Side-chain edits to an antibody Fv modelled against a bacterial DUF433 protein

The surface covered by the binder was a largely helical, acidic patch, flanked by methionines and bordered by loops carrying aromatic and basic side chains. It belongs to a bacterial DUF433 domain-containing protein, of which the sequence used may be a single domain. All structures and outcomes described here came from calculation, not from experiment.

Target sequence: MENINLKTLIERITLNADVCHGKPTIRNMRYPVDMILDLLASGMSFDEIKEDYPSIEDADILACLAFASRLTQVKTIQRLVV

Starting heavy and light variable domains: VH: EVQLVESGGGLIQPGGSLRLSCAASGLTKGILAMSWVRQAPGKGLEWVSVIYEQGNTNYADSVKGRFTISRDNSKNTLYLQMNSLRAEDTAVYYCARGRTLRSSWGQGTLVTVSS VL: DIQMTQSPSSLSASVGDRVTITCQASQDIYDQLNWYQQKPGKAPKLLIYDASRLHTGVPSRFSGSGSGTDFTFTISSLQPEDIATYYCQQAYVLPLTFGQGTRLEIK

Modelled complex:
């Protein structure tokens, strides 16, 4: 398993108003980050996700996790949206 | 390359039970997510169930509590145990690779539920 | 559950015609839509995935477009071998759901 830098992973997450209504997506592809996280939460393995979505790489799935991890560390944003 | 062959279909009376099998060959990573889809004669397609590599499952409401999806990884075989069969379960049953149904499909096995 | 509505239910066209089939989802499915071709006695065959991406080995006369709730499938120049029933299917959430199908015939 490669040693993957979290900053480099997060660069795979894109915000583009013209893609998926501006939601966070993977490399400007039409795969919203929340969809990938929901697939993982349903118990799908990385290999199962890649079989169904062949354009997705292991690093893309890890990027979604890194993005979610960063969001849980931001207190100011949580307070504003709640 | 990946081939899926369904078997176990036939004629059964309402209330009866039947077990379908789907033998997989040509797999490079063993069994991952596998699904059942059915098509009543002259009708459209209906998703039935999925099983994932970790063993978790989901079912269509129309079959929940009556059908059980399972697999035997040592035989590369997917199963569908169908209990309490009803006339509306009459269909060709396909197995398919993956959750999204965008990969290999079998050729189907016919299940007829009739008195 | 997400309902998928196809139009038309059936259609006749001549060889060389441009054929268009539409599919509407009852909820936003982004671009998580597949198009299938099914010939009698056969399993469905994937043509288009992610609304617009051509599956490997599928002729370029087939295409798809749309996102959100409204999707279009097009055959740019109909061939005799394209006689089949066509289905859309949302791949976004379980239960996966299909359109009712569009039966395509050659005049």
């Amino acid at each position: 398993m490669e040693n993957i830098n979290l900053k480099t992973l997060i660069e795979r997450i894109t915000l583009n108003a013209d893609v998926c209504h501006g939601k966070p997506t993977i490399r400007n592809m039409r795969y919203p980050v929340d969809m990938i996280l929901d697939l993982l939460a349903s118990g799908m393995s990385f290999d199962e996700i890649k079989e169904d979505y062949p354009s997705i790489e292991d690093a893309d799935i890890l990027a979604c996790l890194a993005f979610a991890s960063r969001l849980t560390q931001v207190k100011t944003i949580q307070r504003l949206v709640v | 390359e990946v081939q899926l062959v369904e078997s176990g279909g036939g004629l059964i009376q309402p209330g009866g039970s039947l077990r379908l099998s789907c033998a997989a060959s040509g797999l490079t990573k063993g069994i991952l997510a596998m699904s059942w889809v059915r098509q009543a004669p002259g009708k459209g397609l209906e998703w039935v169930s999925v099983i994932y590599e970790q063993g978790n499952t989901n079912y269509a409401d129309s079959v929940k509590g009556r059908f059980t999806i399972s697999r035997d990884n040592s035989k590369n075989t997917l199963y569908l145990q169908m209990n309490s069969l009803r006339a509306e379960d009459t269909a060709v049953y396909y197995c398919a690779r993956g959750r999204t149904l965008r990969s290999s499909w079998g050729q189907g096995t016919l299940v007829t539920v009739s008195s | 559950d997400i309902q998928m509505t196809q139009s038309p239910s059936s259609l006749s066209a001549s060889v060389g015609d441009r054929v268009t089939i539409t599919c509407q989802a009852s909820q936003d499915i982004y671009d998580q839509l597949n198009w299938y071709q099914q010939k009698p006695g056969k399993a469905p065959k994937l043509l288009i995935y992610d609304a617009s991406r051509l599956h490997t080995g599928v002729p370029s006369r087939f295409s798809g477009s749309g996102s959100g709730t409204d999707f279009t499938f097009t055959i740019s120049s109909l061939q005799p071998e394209d006689i089949a029933t066509y289905y859309c299917q949302q791949a976004y959430v379980l239960p996966l759901t299909f359109g009712q199908g569009t039966r395509l015939e050659i005049k």

Numbering runs sequentially along each chain. Binder residues are marked heavy or light, and all others belong to the target. Initially, the heavy CDR loops lay mainly across Ser42 to Pro54, while the light loops reached His21, Lys23 and the stretch from Arg30 to Met35. Each round edited the incumbent, the best design so far, and was compared with it.

In round 1, light Tyr30→Gly left predicted binding essentially unchanged. The CDR-L1 tyrosine had hydrogen-bonded to Lys23 and rested against Lys23 and Pro32, whereas glycine made no lasting contact. Heavy Arg102 also moved its hydrogen bond from the Asp52 backbone to that of Glu51. The ring appeared dispensable, and the starting design remained the incumbent.

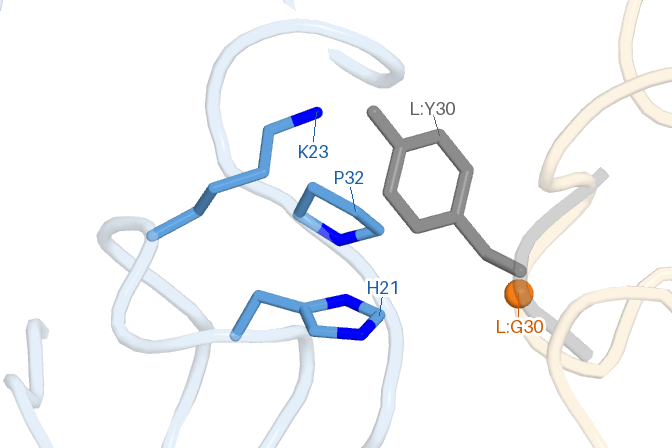
Light Tyr30→Gly near His21, Lys23 and Pro32, with the old side chain gray, the new one orange and target residues blue, as in all close-ups. These views use one predicted model apiece and draw its polar contacts as dashes; only those that persist from model to model count as bonds in the text.

Round 2, heavy Arg102→Gly, was disfavored by the calculation. This CDR-H3 arginine had hydrogen-bonded to the Asp52 backbone and lain against Asp52 and Pro54. The variant could not be placed reliably on the target and was discarded. A long, positive side chain probably suited this acidic edge, although glycine may also have loosened the loop.

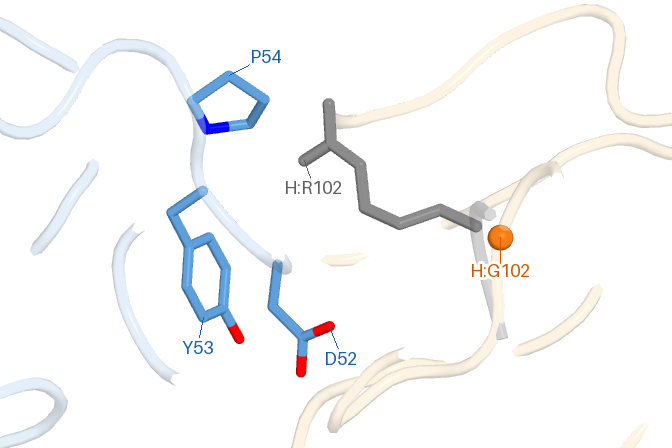
Heavy Arg102→Gly, overlaid on the earlier design's pose, with Asp52, Tyr53 and Pro54.

Heavy Gln54→His, in round 3, made no appreciable difference to the prediction. Glutamine in CDR-H2 had packed against Gly43, and histidine only grazed Gly43 and Ser45. A backbone hydrogen bond appeared between light Ala91 and Tyr53 without net benefit, and glutamine stayed.

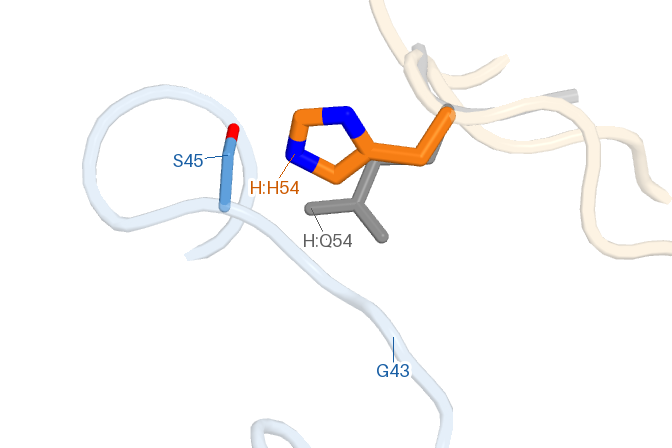
Heavy Gln54→His beside Gly43 and Ser45.

Round 4 introduced heavy Gly98→Ala, a predicted gain. Glycine had scarcely reached Glu51 and Asp52, but alanine packed against Glu51. Along CDR-H3, heavy Arg99 gained a salt bridge to Asp52, heavy Ser103 gained a hydrogen bond to Glu51, and heavy Arg102 switched from the Asp52 backbone to that of Glu51. The methyl group plausibly filled a small gap and steadied the loop against both acids. This variant became the incumbent.

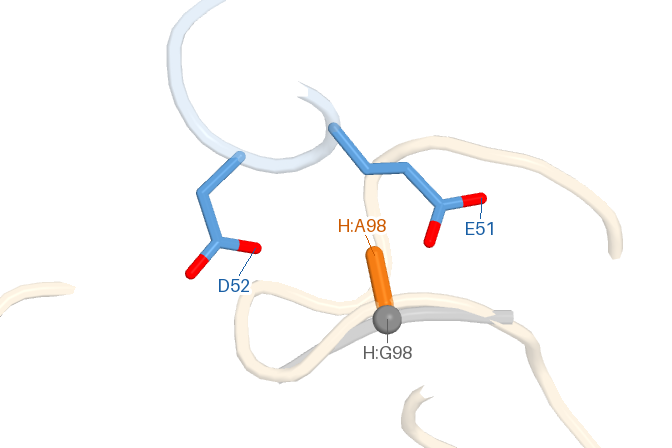
Heavy Gly98→Ala with Glu51 and Asp52.

The calculation was indifferent to heavy Asn56→Arg in round 5. Asparagine in CDR-H2 had hydrogen-bonded to the Ser42 backbone, while arginine merely brushed Ala41, Ser42 and Gly43. That bond seemed to count for little, and these uncharged residues offered arginine no salt bridge. The edit was not kept.

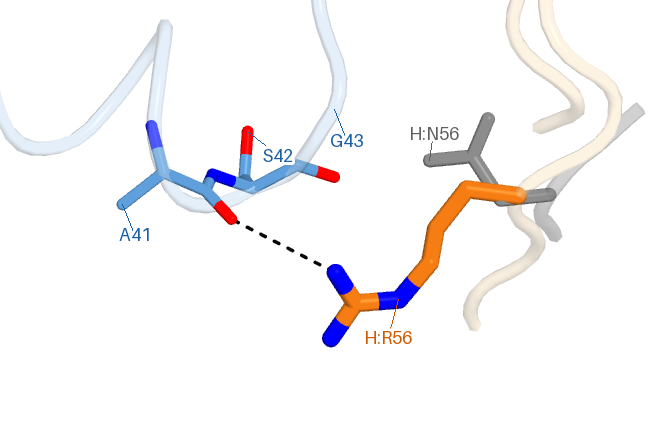
Heavy Asn56→Arg near Ala41, Ser42 and Gly43.

In round 6, heavy Thr100→Ala was predicted to weaken binding. Alanine preserved this CDR-H3 position's backbone hydrogen bond and packing with Asp52, but lost the bond made by the threonine hydroxyl. Heavy Arg102 returned from the Glu51 backbone to that of Asp52, and heavy Ser103 lost its bond to Glu51. The hydroxyl may have both gripped Asp52 and positioned its neighbors. Threonine was retained.

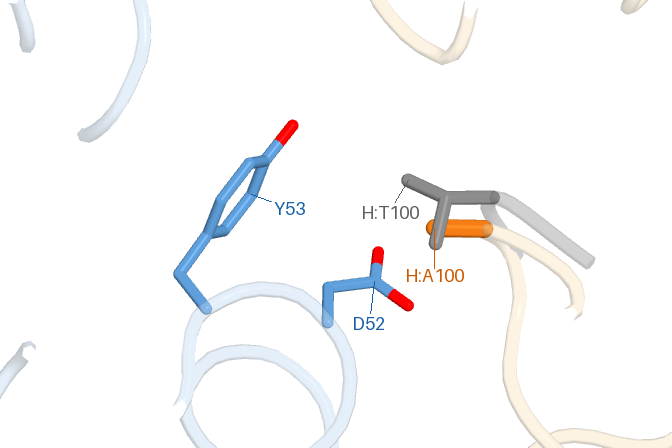
Heavy Thr100→Ala with Asp52 and Tyr53.

Light Arg53→Tyr was neutral in the calculation in round 7. The CDR-L2 arginine lay only marginally against Tyr31 and Ser55 in the incumbent, and tyrosine formed no persistent contact. Little was there to lose, and the incumbent stood.

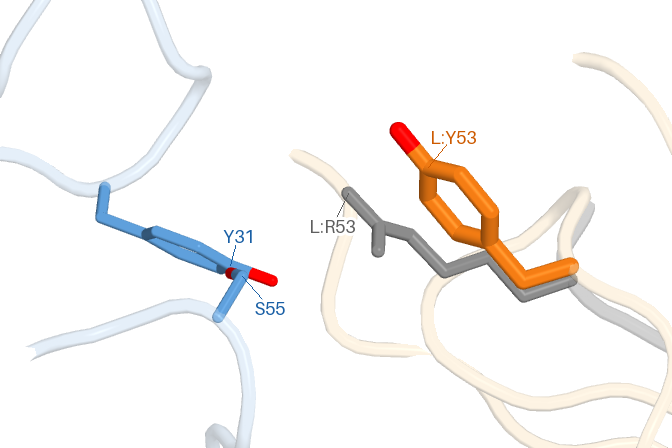
Light Arg53→Tyr near Tyr31 and Ser55.

Round 8, heavy Thr100→Lys, gave a predicted loss. Lysine packed against Asp52 and Tyr53, but a hydrogen bond to the Asp52 backbone replaced threonine's bonds, and no salt bridge formed. Heavy Arg99 lost its backbone bond to Asp52, and heavy Arg102 no longer packed there. New packing of heavy Asn56 on Gly43 and relief of a like-charge approach between heavy Lys29 and Lys50 did not compensate. Together with the alanine result, this suggested that a short hydroxyl-bearing side chain mattered more here than positive charge. Lysine was dropped.

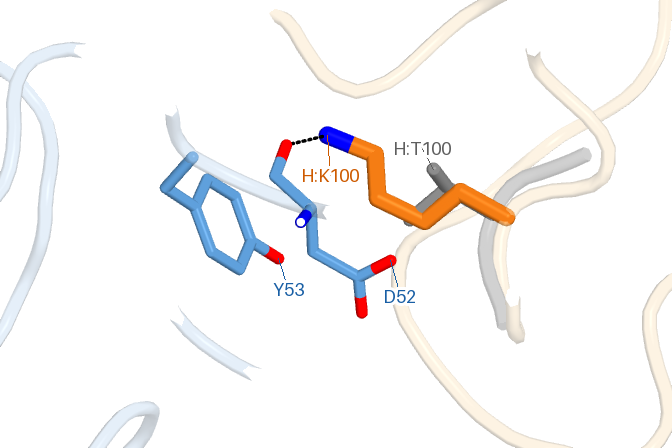
Heavy Thr100→Lys with Asp52 and Tyr53.

Heavy Tyr52→Ala, in round 9, was strongly disfavored by the calculation and was rejected. The CDR-H2 ring had lain against Met44 and Glu48, and without it no dependable binding arrangement emerged. A broad aromatic face can cover methionine and the aliphatic part of glutamate, which a methyl group probably could not do.

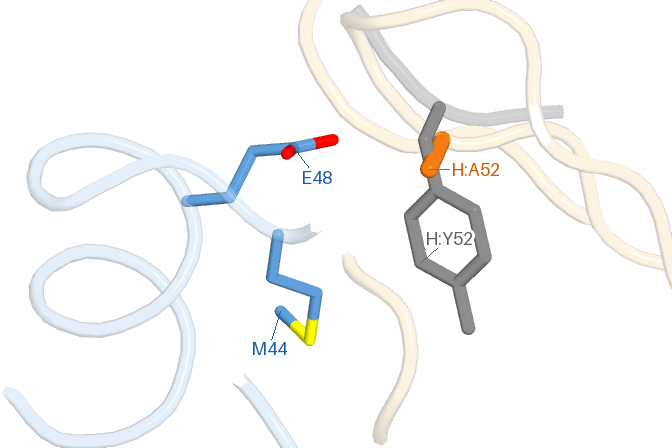
Heavy Tyr52→Ala with Met44 and Glu48.

For heavy Tyr52→Asp, in round 10, the predicted loss was also large. The ring's packing on Met44 and Glu48 was again removed, and the placement of the Fv was uncertain. A carboxylate near Glu48 may have added repulsion, but the alanine result suggested that losing the ring was enough. Tyrosine remained.

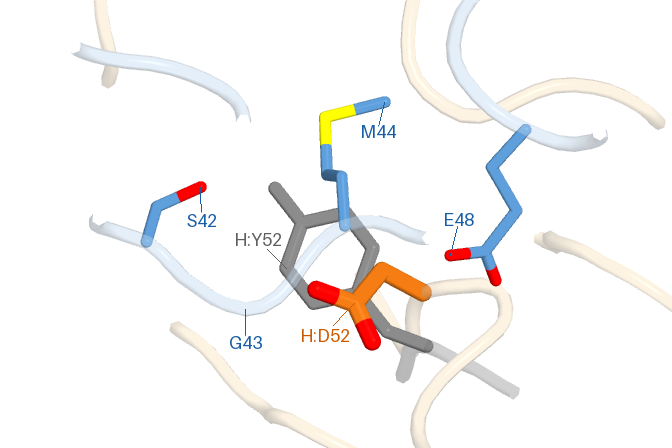
Heavy Tyr52→Asp, overlaid on the earlier design's pose, with Ser42, Gly43, Met44 and Glu48.

In round 11, heavy Ser103→Arg was predicted to strengthen binding. Serine in CDR-H3 had hydrogen-bonded to and packed against Glu51. Arginine kept the packing and bonded to the Glu51 backbone instead. Heavy Leu32 also came to rest on Glu51, and heavy Arg102 regained its bond to the Asp52 backbone. Greater reach and a charge complementary to the patch may have helped, though the new arginine formed no salt bridge. The edit joined heavy Ala98 in the incumbent.

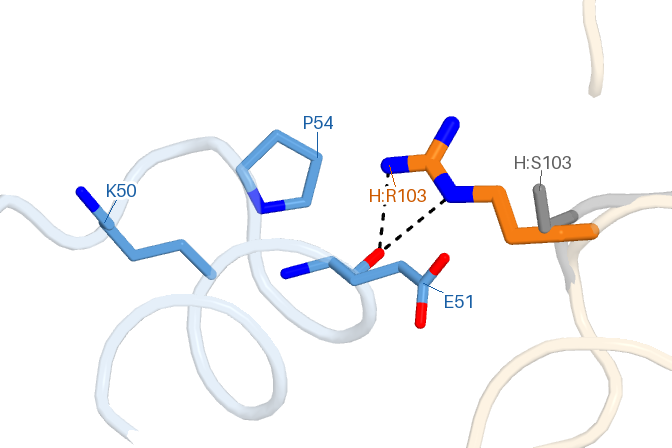
Heavy Ser103→Arg with Lys50, Glu51 and Pro54.

The calculation favored heavy Asn58→Tyr in round 12. Asparagine had made no stable contact, whereas tyrosine reached from CDR-H2 to pack against Ser42 and hydrogen-bond to its backbone. Heavy Tyr52 gave up Glu48 and gained packing on Ser42 and Gly43. The longer side chain apparently extended the interface over small residues whose backbone was accessible. It was carried forward.

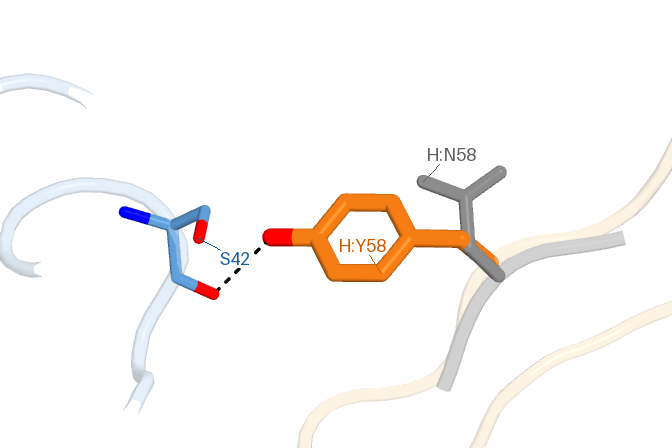
Heavy Asn58→Tyr beside Ser42.

Round 13, heavy Glu53→Ser, produced neither a predicted gain nor a loss. The CDR-H2 glutamate had hydrogen-bonded to Ser45 and packed against Glu48, while holding its charge close to Asp47 and Glu48. Serine kept the backbone bond to Glu48 and added a side-chain bond to it, but lost the Ser45 bond and the packing. Reduced repulsion may have offset those losses. The incumbent kept glutamate.

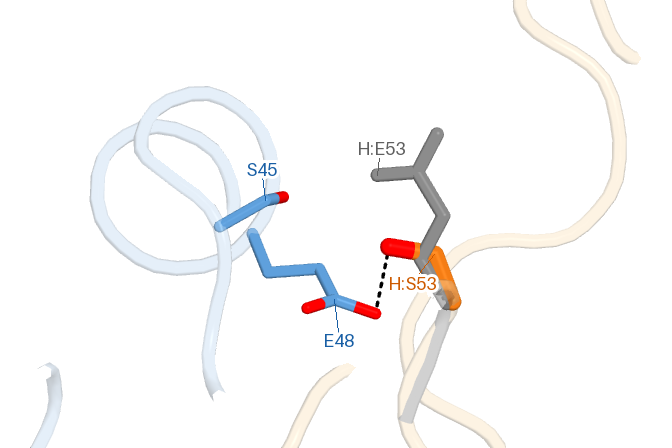
Heavy Glu53→Ser with Ser45 and Glu48.

With light Arg53→Asn in round 14, predicted binding again held level. Arginine had only skimmed Tyr31, asparagine found no regular partner, and light Tyr30 stopped packing against Lys23. As with tyrosine at this position, the result suggested a peripheral, tolerant site. The edit was set aside.

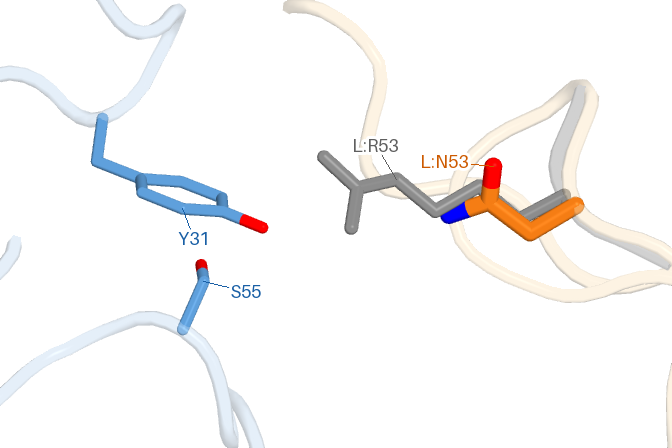
Light Arg53→Asn near Tyr31 and Ser55.

In round 15, heavy Arg97→Tyr was predicted to weaken binding sharply. The CDR-H3 arginine had formed a salt bridge with Glu51, and the variant yielded no trustworthy placement. An uncharged ring could not replace that ion pair and may also have fitted poorly at the base of the loop. Arginine was kept.

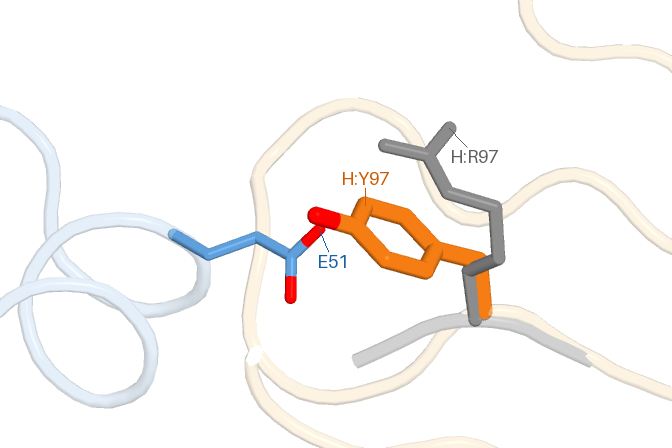
Heavy Arg97→Tyr, overlaid on the earlier design's pose, with Glu51.

The best design overall carried heavy Asn58→Tyr + Gly98→Ala + Ser103→Arg, with the light chain unaltered. It represented a large predicted gain over the start, although its modelled interface was only moderately certain.

Final sequences: VH: EVQLVESGGGLIQPGGSLRLSCAASGLTKGILAMSWVRQAPGKGLEWVSVIYEQGNTYYADSVKGRFTISRDNSKNTLYLQMNSLRAEDTAVYYCARARTLRRSWGQGTLVTVSS VL: DIQMTQSPSSLSASVGDRVTITCQASQDIYDQLNWYQQKPGKAPKLLIYDASRLHTGVPSRFSGSGSGTDFTFTISSLQPEDIATYYCQQAYVLPLTFGQGTRLEIK

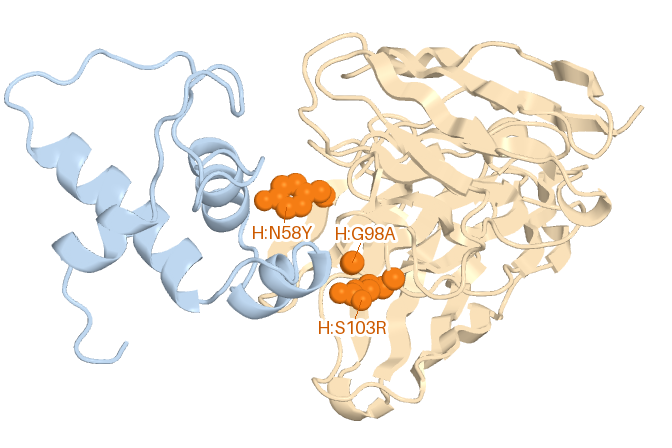
The final complex, with the target pale blue, the binder pale orange and side chains that differ from the start as orange spheres.

The predictions favored a binder that held this target chiefly through the heavy chain, at two sites. Around Glu51 and Asp52, they favored arginine at heavy 97 for a salt bridge, arginines at heavy 102 and 103 for backbone hydrogen bonds and packing, alanine at heavy 98 for close fit, and threonine at heavy 100 for its hydroxyl. Across Ser42 to Met44, they favored tyrosines at heavy 52 and 58. Heavy 53, 54 and 56 and light 30 and 53 tolerated the substitutions tried, without benefit. The changes to avoid were replacing the heavy Tyr52 ring with a small or acidic side chain, removing heavy Arg97 or Arg102, and exchanging heavy Thr100 for alanine or lysine, since even a positive charge beside this acidic patch appeared useful only where it fitted.